# Mutating a minibinder against glycerophosphoryl diester phosphodiesterase

The target is a bacterial glycerophosphoryl diester phosphodiesterase.

Target sequence: MALKIPKIIGHRGACGYAPENTIESILTAAEMGVEWVELDVMLTKDNVPVIFHDDQLDRTTNGFGNVADATWADLQQLEAGSWFGESFAGAKIPSLEDALDVIIQKNLGLNLEIKPTPGREKETAEVALDVLSRIWDDHSRLLISSFQLVSLETAQEMAPDWYRGLLLWHDDLPPNWADIADYLDVVSVNISQQLATREMVEEIIDMEKAVMVYTVNDAQEARKLRGWGVDTVFTDVPDVIREAMFHVH

Starting binder sequence: SQEEKDRAQRRQSVATGIRIMANAGVDLDDPEQKEELLEKLIEQIREKEKDKPAAAEDAIEIAEELLQ

This is the structural model for those sequences.
């Protein structure tokens, strides 16, 4: 079945209203009527796939040090909510399996970003896709994305029929990104808001690929991008963006 | 009490942080490497708790005690 991407994806859940990359953020996105969430996956020292964004623990947890140096047992000693607000104290770092269980229960689609720590690009993709192959069954509502060529190549080798997206960042745009997107047979090109010009959006559309833009939290920007033909925006604040994209006067 | 629970949790998170940082290859039997780990840990504590100096000092005291 064809990929059924929505117009709005909740970034790290609904991370404007709940701590990013937690079960609480996924549940908040579902309660707000979001159809899909985006999450980041990386590996612990002992190769457990966890939902987490930074290489270091200290911004979004009560812990210190690098995720790559932490075992799953170490991470289970931490909490990932109080940095965002005391009502979230005790929120846990989810494993990929924990997050998938909630996503399926809430009937959400998923954009999973393979976000490896340095040197773990192949293994992170392998472990994440292995877990997905055991748990996920509706591939019309699954998108695998990454900035890392090796991670996307690995995903393509393991599951050639699964949908992939190429992430692009404005401060490090490869001059041959279009060739890379075609080589990887990605269905989408996911660009930072700063890269999103009418010309670039039109170029991606001419390649017959979906255009997805992150992270869009401003209503006027969302309307502009929709008018240019952008298929999807990733947002921290799904309620604000839904109002902007569906209620025009 | 909530104060006792908060301090116990802080001690656990600092101890866990020491273990995680040592897993990066720090030899805790080497006094120079141990001191370097402590300095790095204190820097992270101060940055994280920059708006809560009493909590920062309590966490630093815990770190110094655990690395004695």
């Amino acid at each position: 079945m064809a990929l059924k991407i929505p117009k709005i994806i909740g970034h790290r859940g609904a991370c404007g209203y709940a701590p990013e990359n937690t079960i609480e953020s996924i549940l908040t996105a579902a309660e707000m009527g979001v159809e899909w969430v985006e999450l980041d996956v990386m590996l612990t020292k002992d190769n457990v796939p966890v939902i987490f964004h930074d290489d270091q623990l200290d911004r979004t947890t009560n812990g210190f040090g690098n995720v790559a140096d932490a075992t799953w047992a170490d991470l289970q000693q931490l909490e990932a909510g109080s940095w965002f607000g005391e009502s979230f104290a005790g929120a846990k770092i989810p494993s990929l399996e924990d997050a998938l269980d909630v996503i399926i229960q809430k009937n959400l689609g998923l954009n999973l970003e393979i976000k490896p720590t340095p040197g773990r690009e192949k293994e992170t993709a392998e472990v994440a896709l292995d877990v997905l192959s055991r748990i996920w069954d509706d591939h019309s509502r699954l998108l695998i994305s990454s900035f890392q060529l090796v991670s996307l190549e690995t995903a393509q080798e393991m599951a050639p029929d699964w949908y992939r997206g190429l992430l692009l960042w404005h401060d490090d745009l490869p001059p041959n990104w279009a060739d890379i997107a075609d080589y990887l047979d990605v269905v989408s090109v996911n660009i930072s808001q700063q890269l999103a010009t009418r010309e670039m959006v039109e170029e991606i559309i001419d390649m017959e690929k979906a255009v997805m833009v992150y992270t869009v939290n401003d209503a006027q920007e969302a309307r502009k991008l929709r008018g240019w033909g952008v298929d999807t925006v990733f947002t921290d604040v799904p309620d604000v963006i839904r109002e902007a994209m569906f209620h025009v006067h | 009490s909530q104060e006792e629970k908060d301090r116990a949790q802080r001690r656990q998170s600092v101890a866990t942080g020491i273990r995680i940082m040592a897993n990066a290859g720090v030899d805790l039997d080497d006094p120079e490497q141990k001191e370097e780990l402590l300095e790095k840990l204190i820097e992270q504590i101060r940055e994280k708790e920059k708006d809560k100096p009493a909590a920062a000092e309590d966490a630093i005291e815990i770190a110094e005690e655990l690395l004695q």

All structures here are computed models, and every outcome is a prediction drawn from them, not a measurement.

## Q9K

What does a positive charge do in place of Gln9, on the binder's first helix? Predicted affinity is essentially unchanged. Glutamine only grazes the target's Asn62 and lysine finds no lasting partner, so the starting design remains the parent.

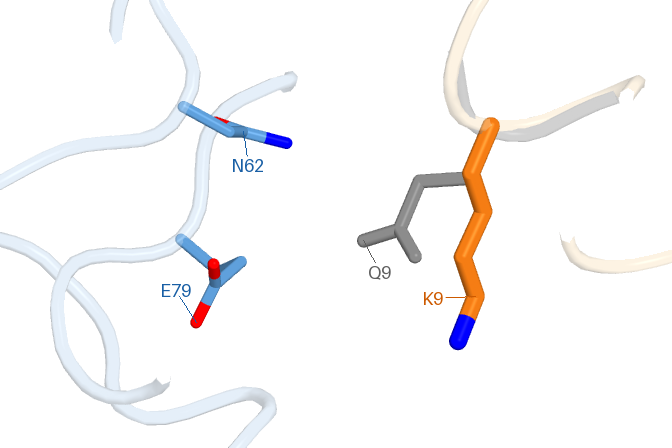
Q9K near target Asn62 and Glu79, with the old side chain gray, the new one orange and target residues blue. These views use one predicted model apiece and draw its polar contacts as dashes; the text goes by what most predictions agree on, which may be fewer bonds.

## I45M

Can methionine replace Ile45 on the binder's second helix? The variant ranks lower. Both side chains rest against the target's Phe64, though flexible methionine may fit less snugly than branched isoleucine. The binder's Gln44 also loses its hydrogen bond to the backbone of target Gly65.

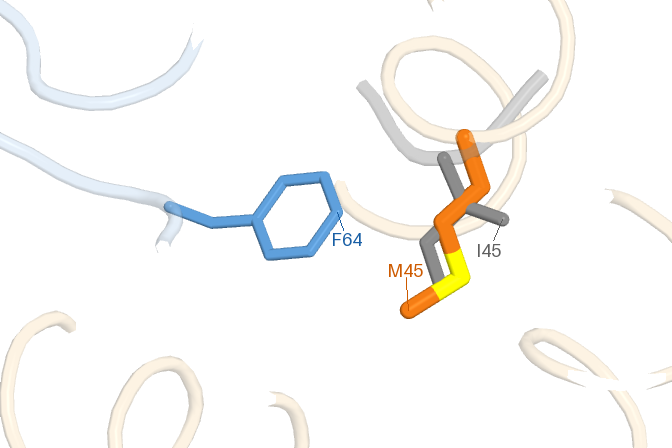
I45M beside target Phe64.

## K48H

How does histidine fare in place of the binder's Lys48? Predicted affinity decreases. Lysine hydrogen-bonds to the target backbone at Asp58 and Thr61 while lying against Phe64. Histidine keeps the Asp58 bond and the Phe64 contact but loses the Thr61 bond, perhaps for lack of reach.

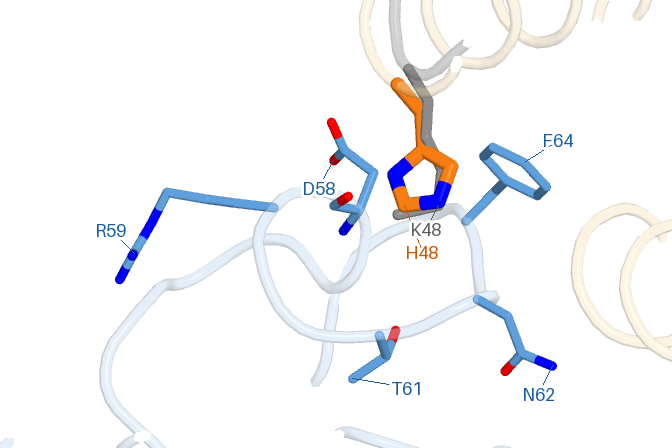
K48H with target Asp58, Thr61 and Phe64.

## K48R

And arginine at the same position? It ranks about level with the parent, which keeps lysine. Arginine hydrogen-bonds to the target backbone at Thr61, Asn62 and Gly63, and touches Asp58 and Phe64. Either long, positively charged donor seems to suit this loop.

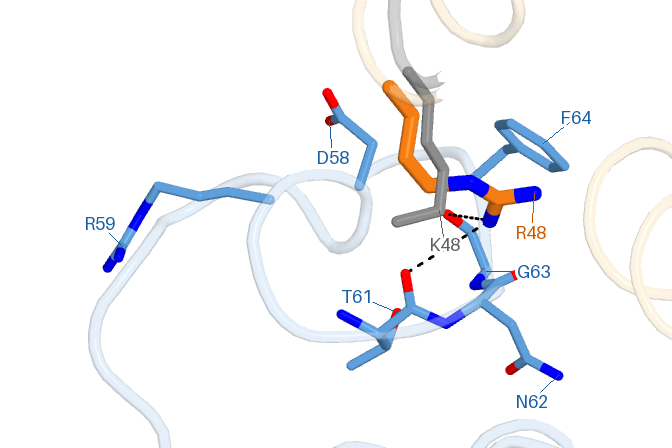
K48R with target Asp58, Thr61, Asn62, Gly63 and Phe64.

## S13A

What happens when the binder's Ser13 loses its hydroxyl? The mutation is computed to be favorable, and S13A joins the parent. Alanine gives up a hydrogen bond to the backbone of target Asn62 but stays in contact with that residue. The bond may not have repaid the cost of stripping water from the hydroxyl.

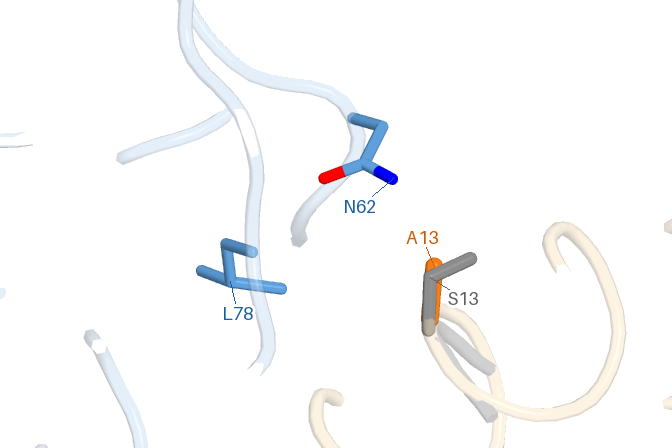
S13A near target Asn62 and Leu78.

## K48Y

Can tyrosine do the job of the binder's Lys48? This variant is expected to be a much weaker binder. Tyrosine meets the target's Thr61 and Asn62 and hydrogen-bonds to Glu79, but lysine's backbone bonds and Phe64 contact are gone.

Elsewhere, binder Lys52 gains a salt bridge to target Glu86, and binder Gln44 trades its Gly65 bond for contact with Phe64. These additions apparently cannot replace lysine's hold on the loop.

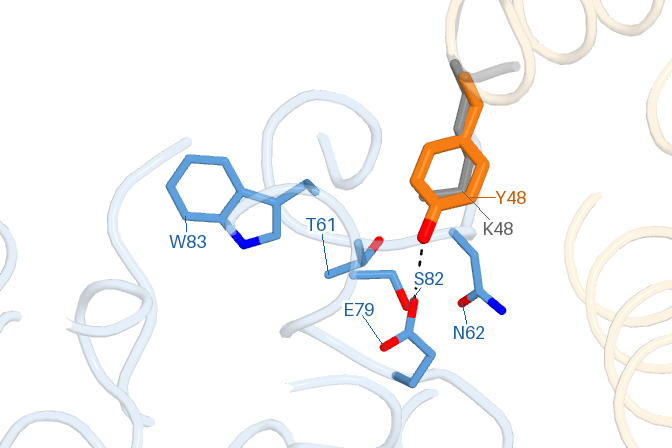
K48Y, with the old binder laid onto the new pose, near target Thr61, Asn62 and Glu79.

## Q12E

What if the binder's Gln12 becomes glutamate? Predicted affinity decreases. Glutamine hydrogen-bonds to the target's Gln77, whereas glutamate hardly reaches it. The shapes are similar, so the loss of the amide's hydrogen donor or the new negative charge is a plausible cause.

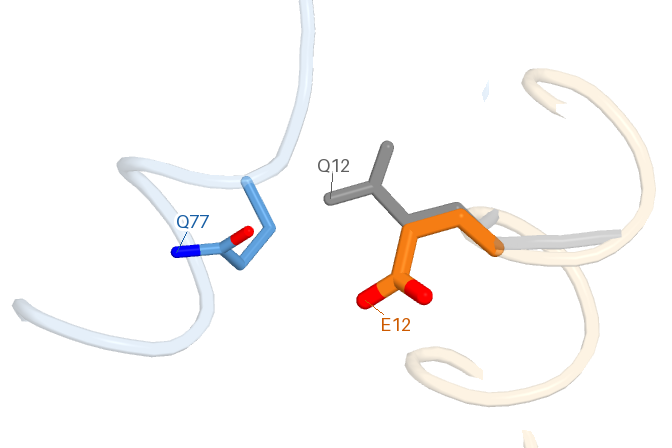
Q12E beside target Gln77.

## I45V

Does it matter if the binder's Ile45 shrinks to valine? The mutation is computed to be unfavorable. Valine still touches target Phe64, but the binder's Met21 and Gln44 both let go of target Gly65. With methionine also ranking lower, isoleucine's particular shape appears to matter beyond its hydrophobicity.

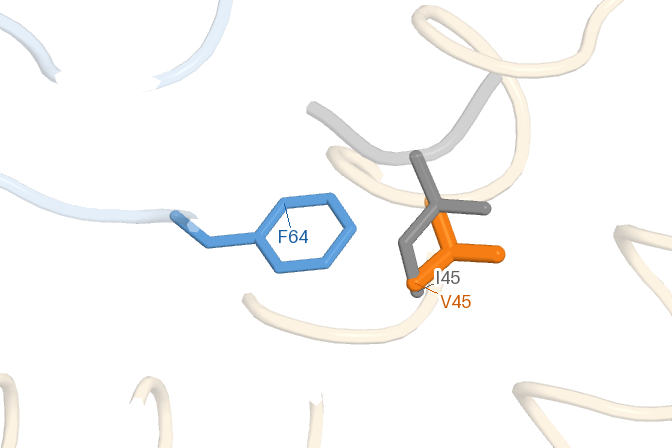
I45V beside target Phe64.

## A13Y

How does tyrosine compare with the binder's Ala13? It ranks far lower. The ring keeps the contact with target Asn62 and adds Phe64. Binder Gln12 gains a bond to the target's Gln77 backbone and binder Gln44 meets Phe64, while Met21 and Gln44 lose target Gly65. Since alanine outranks both serine and tyrosine, this site probably prefers something small and nonpolar.

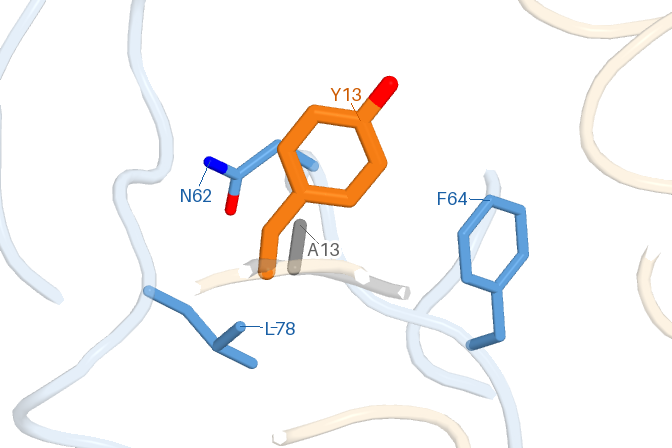
A13Y with target Asn62, Phe64 and Leu78.

## L41Q

What does polar glutamine do in place of the binder's Leu41? Predicted affinity decreases sharply. Leucine sits against the target's Phe64, which glutamine only brushes, and the Met21 and Gln44 contacts with target Gly65 disappear. The likely problem is lost hydrophobic cover for the aromatic ring.

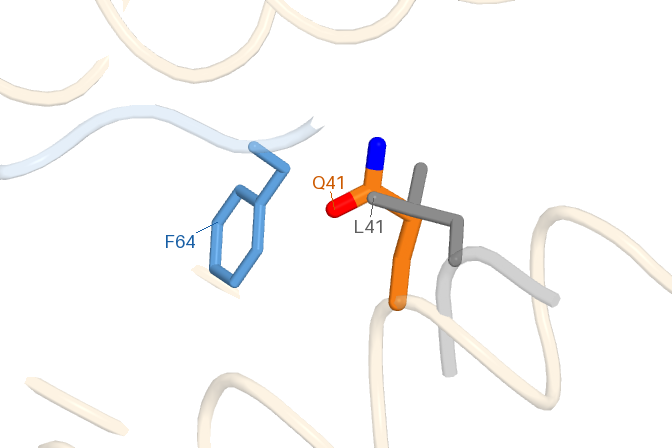
L41Q beside target Phe64.

## Q44L

What about the opposite swap, leucine for the binder's Gln44? It is computed to be roughly neutral, and the parent stays as it is. Contact with target Phe64 replaces the bond to the Gly65 backbone, and binder Met21 also leaves Gly65. This suggests that losing those Gly65 contacts does not by itself explain the earlier declines.

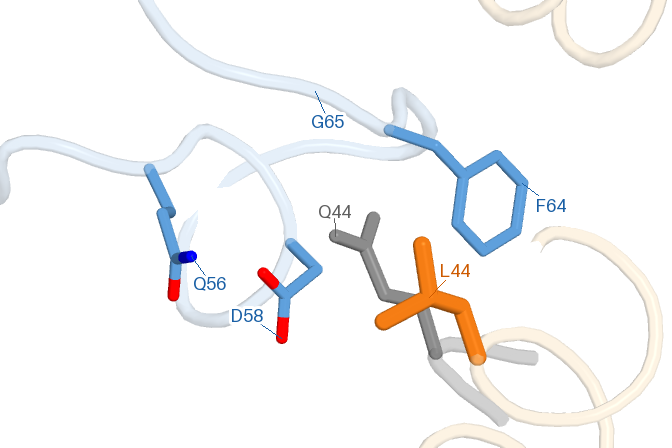
Q44L with target Gln56, Asp58, Phe64 and Gly65.

## A24K

How does lysine fare in place of the binder's Ala24? The variant is expected to be a weaker binder. Alanine touches the target's Asp69, and lysine keeps that contact while adding a salt bridge. The contacts do not explain the decline, although exposed salt bridges often contribute little.

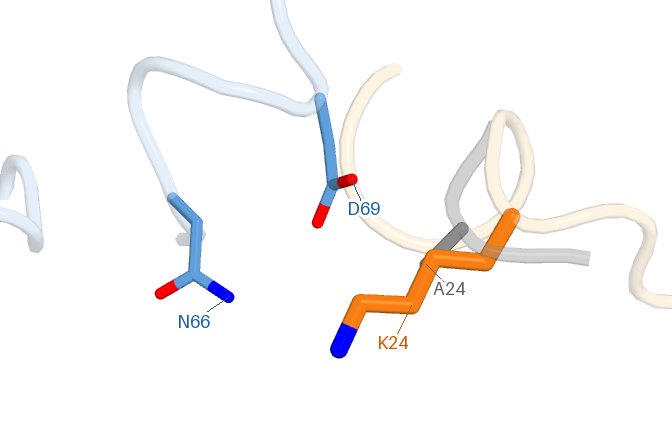
A24K near target Asn66 and Asp69.

## L41F

Can an aromatic ring stand in for the binder's Leu41? The variant ranks lower. Phenylalanine still meets the target's Phe64, while binder Met21 and Gln44 lose their Gly65 contacts. The penalty is smaller than with glutamine, consistent with a site that wants a hydrophobic side chain and fits leucine better.

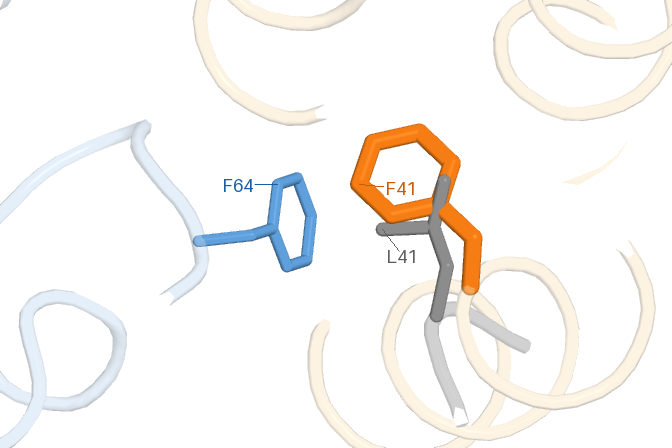
L41F beside target Phe64.

## Q12A

What follows from trimming the binder's Gln12 to alanine? The mutation is computed to be unfavorable. The hydrogen bond to target Gln77 vanishes, with no stable contact in its place. Glutamate lost the same bond, which points to that interaction as a better explanation than charge alone.

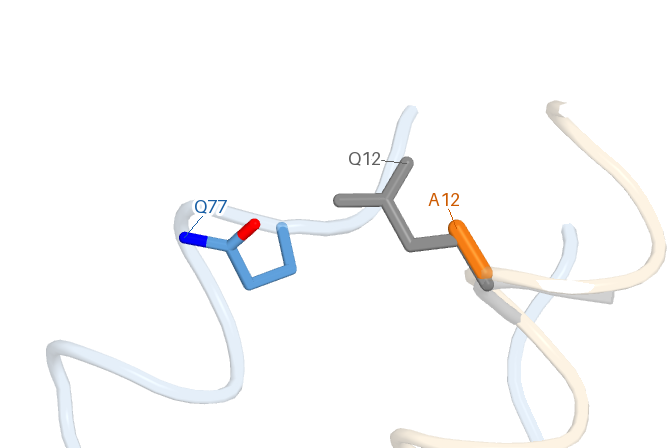
Q12A beside target Gln77.

## G17S

What happens when the binder's Gly17 becomes serine? Predicted affinity increases, and G17S joins S13A in the parent. Glycine scarcely meets the target's Phe64, whereas serine nestles against it and hydrogen-bonds to its backbone.

Nearby, binder Thr16, Ile20 and Gln44 gain contacts with target Gln77, Leu57 and Phe64, respectively, while Met21 and Gln44 release Gly65. The new bond and closer packing may both help, and replacing glycine may also steady the helix.

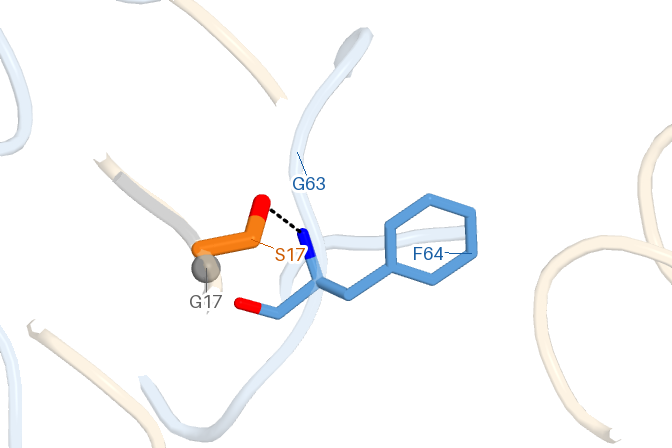
G17S near target Gly63 and Phe64.

## K48L

Is hydrophobic leucine a substitute for the binder's Lys48? The variant ranks far below the parent. Leucine preserves the contacts with target Asp58 and Phe64, but its side chain cannot hydrogen-bond to the backbone at Asp58 or Thr61. Among the replacements tried here, only arginine retains the Thr61 bond, and only arginine holds its rank, so that bond looks important.

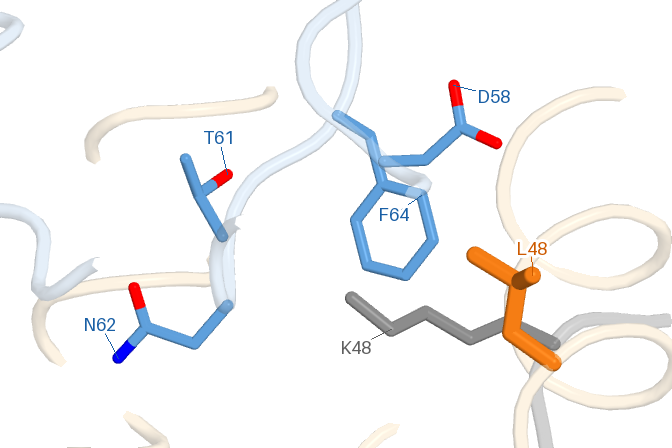
K48L with target Asp58, Thr61, Asn62 and Phe64.

## The final design

The best design carries S13A and G17S. It ranks far higher than the starting binder, and its interface is predicted with confidence.

Final binder sequence: SQEEKDRAQRRQAVATSIRIMANAGVDLDDPEQKEELLEKLIEQIREKEKDKPAAAEDAIEIAEELLQ

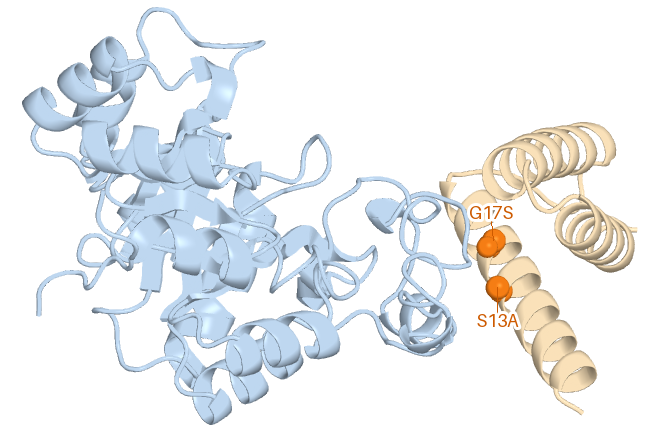
The final complex, with the target pale blue, the binder pale orange and the S13A and G17S side chains as orange spheres.

## What this target wants from a binder

The predictions favor a binder that surrounds the target's Phe64 and hydrogen-bonds to the backbone of its loop. On the binder's second helix, that means aliphatic Leu41 and Ile45 against Phe64, plus a long, positively charged donor, lysine or arginine, at position 48. Position 44 accepts glutamine or leucine.

On the first helix, the models favor small, nonpolar Ala13, serine at position 17 to reach the Phe64 backbone, and the amide of Gln12 to pair with target Gln77. Binder Thr16 and Ile20 add packing around target Asp74, binder Arg19 forms a salt bridge with it, and binder Asn23 bonds to the backbone of target Asp69. These positions are never mutated, so their preferences remain untested.

The predictions argue most strongly against tyrosine's bulk at binder position 13, polar glutamine at 41, and side chains at 48 that abandon the target backbone. They also discourage reshaping Leu41 or Ile45, removing the Gln12 amide, and placing lysine at 24, even though it adds a salt bridge.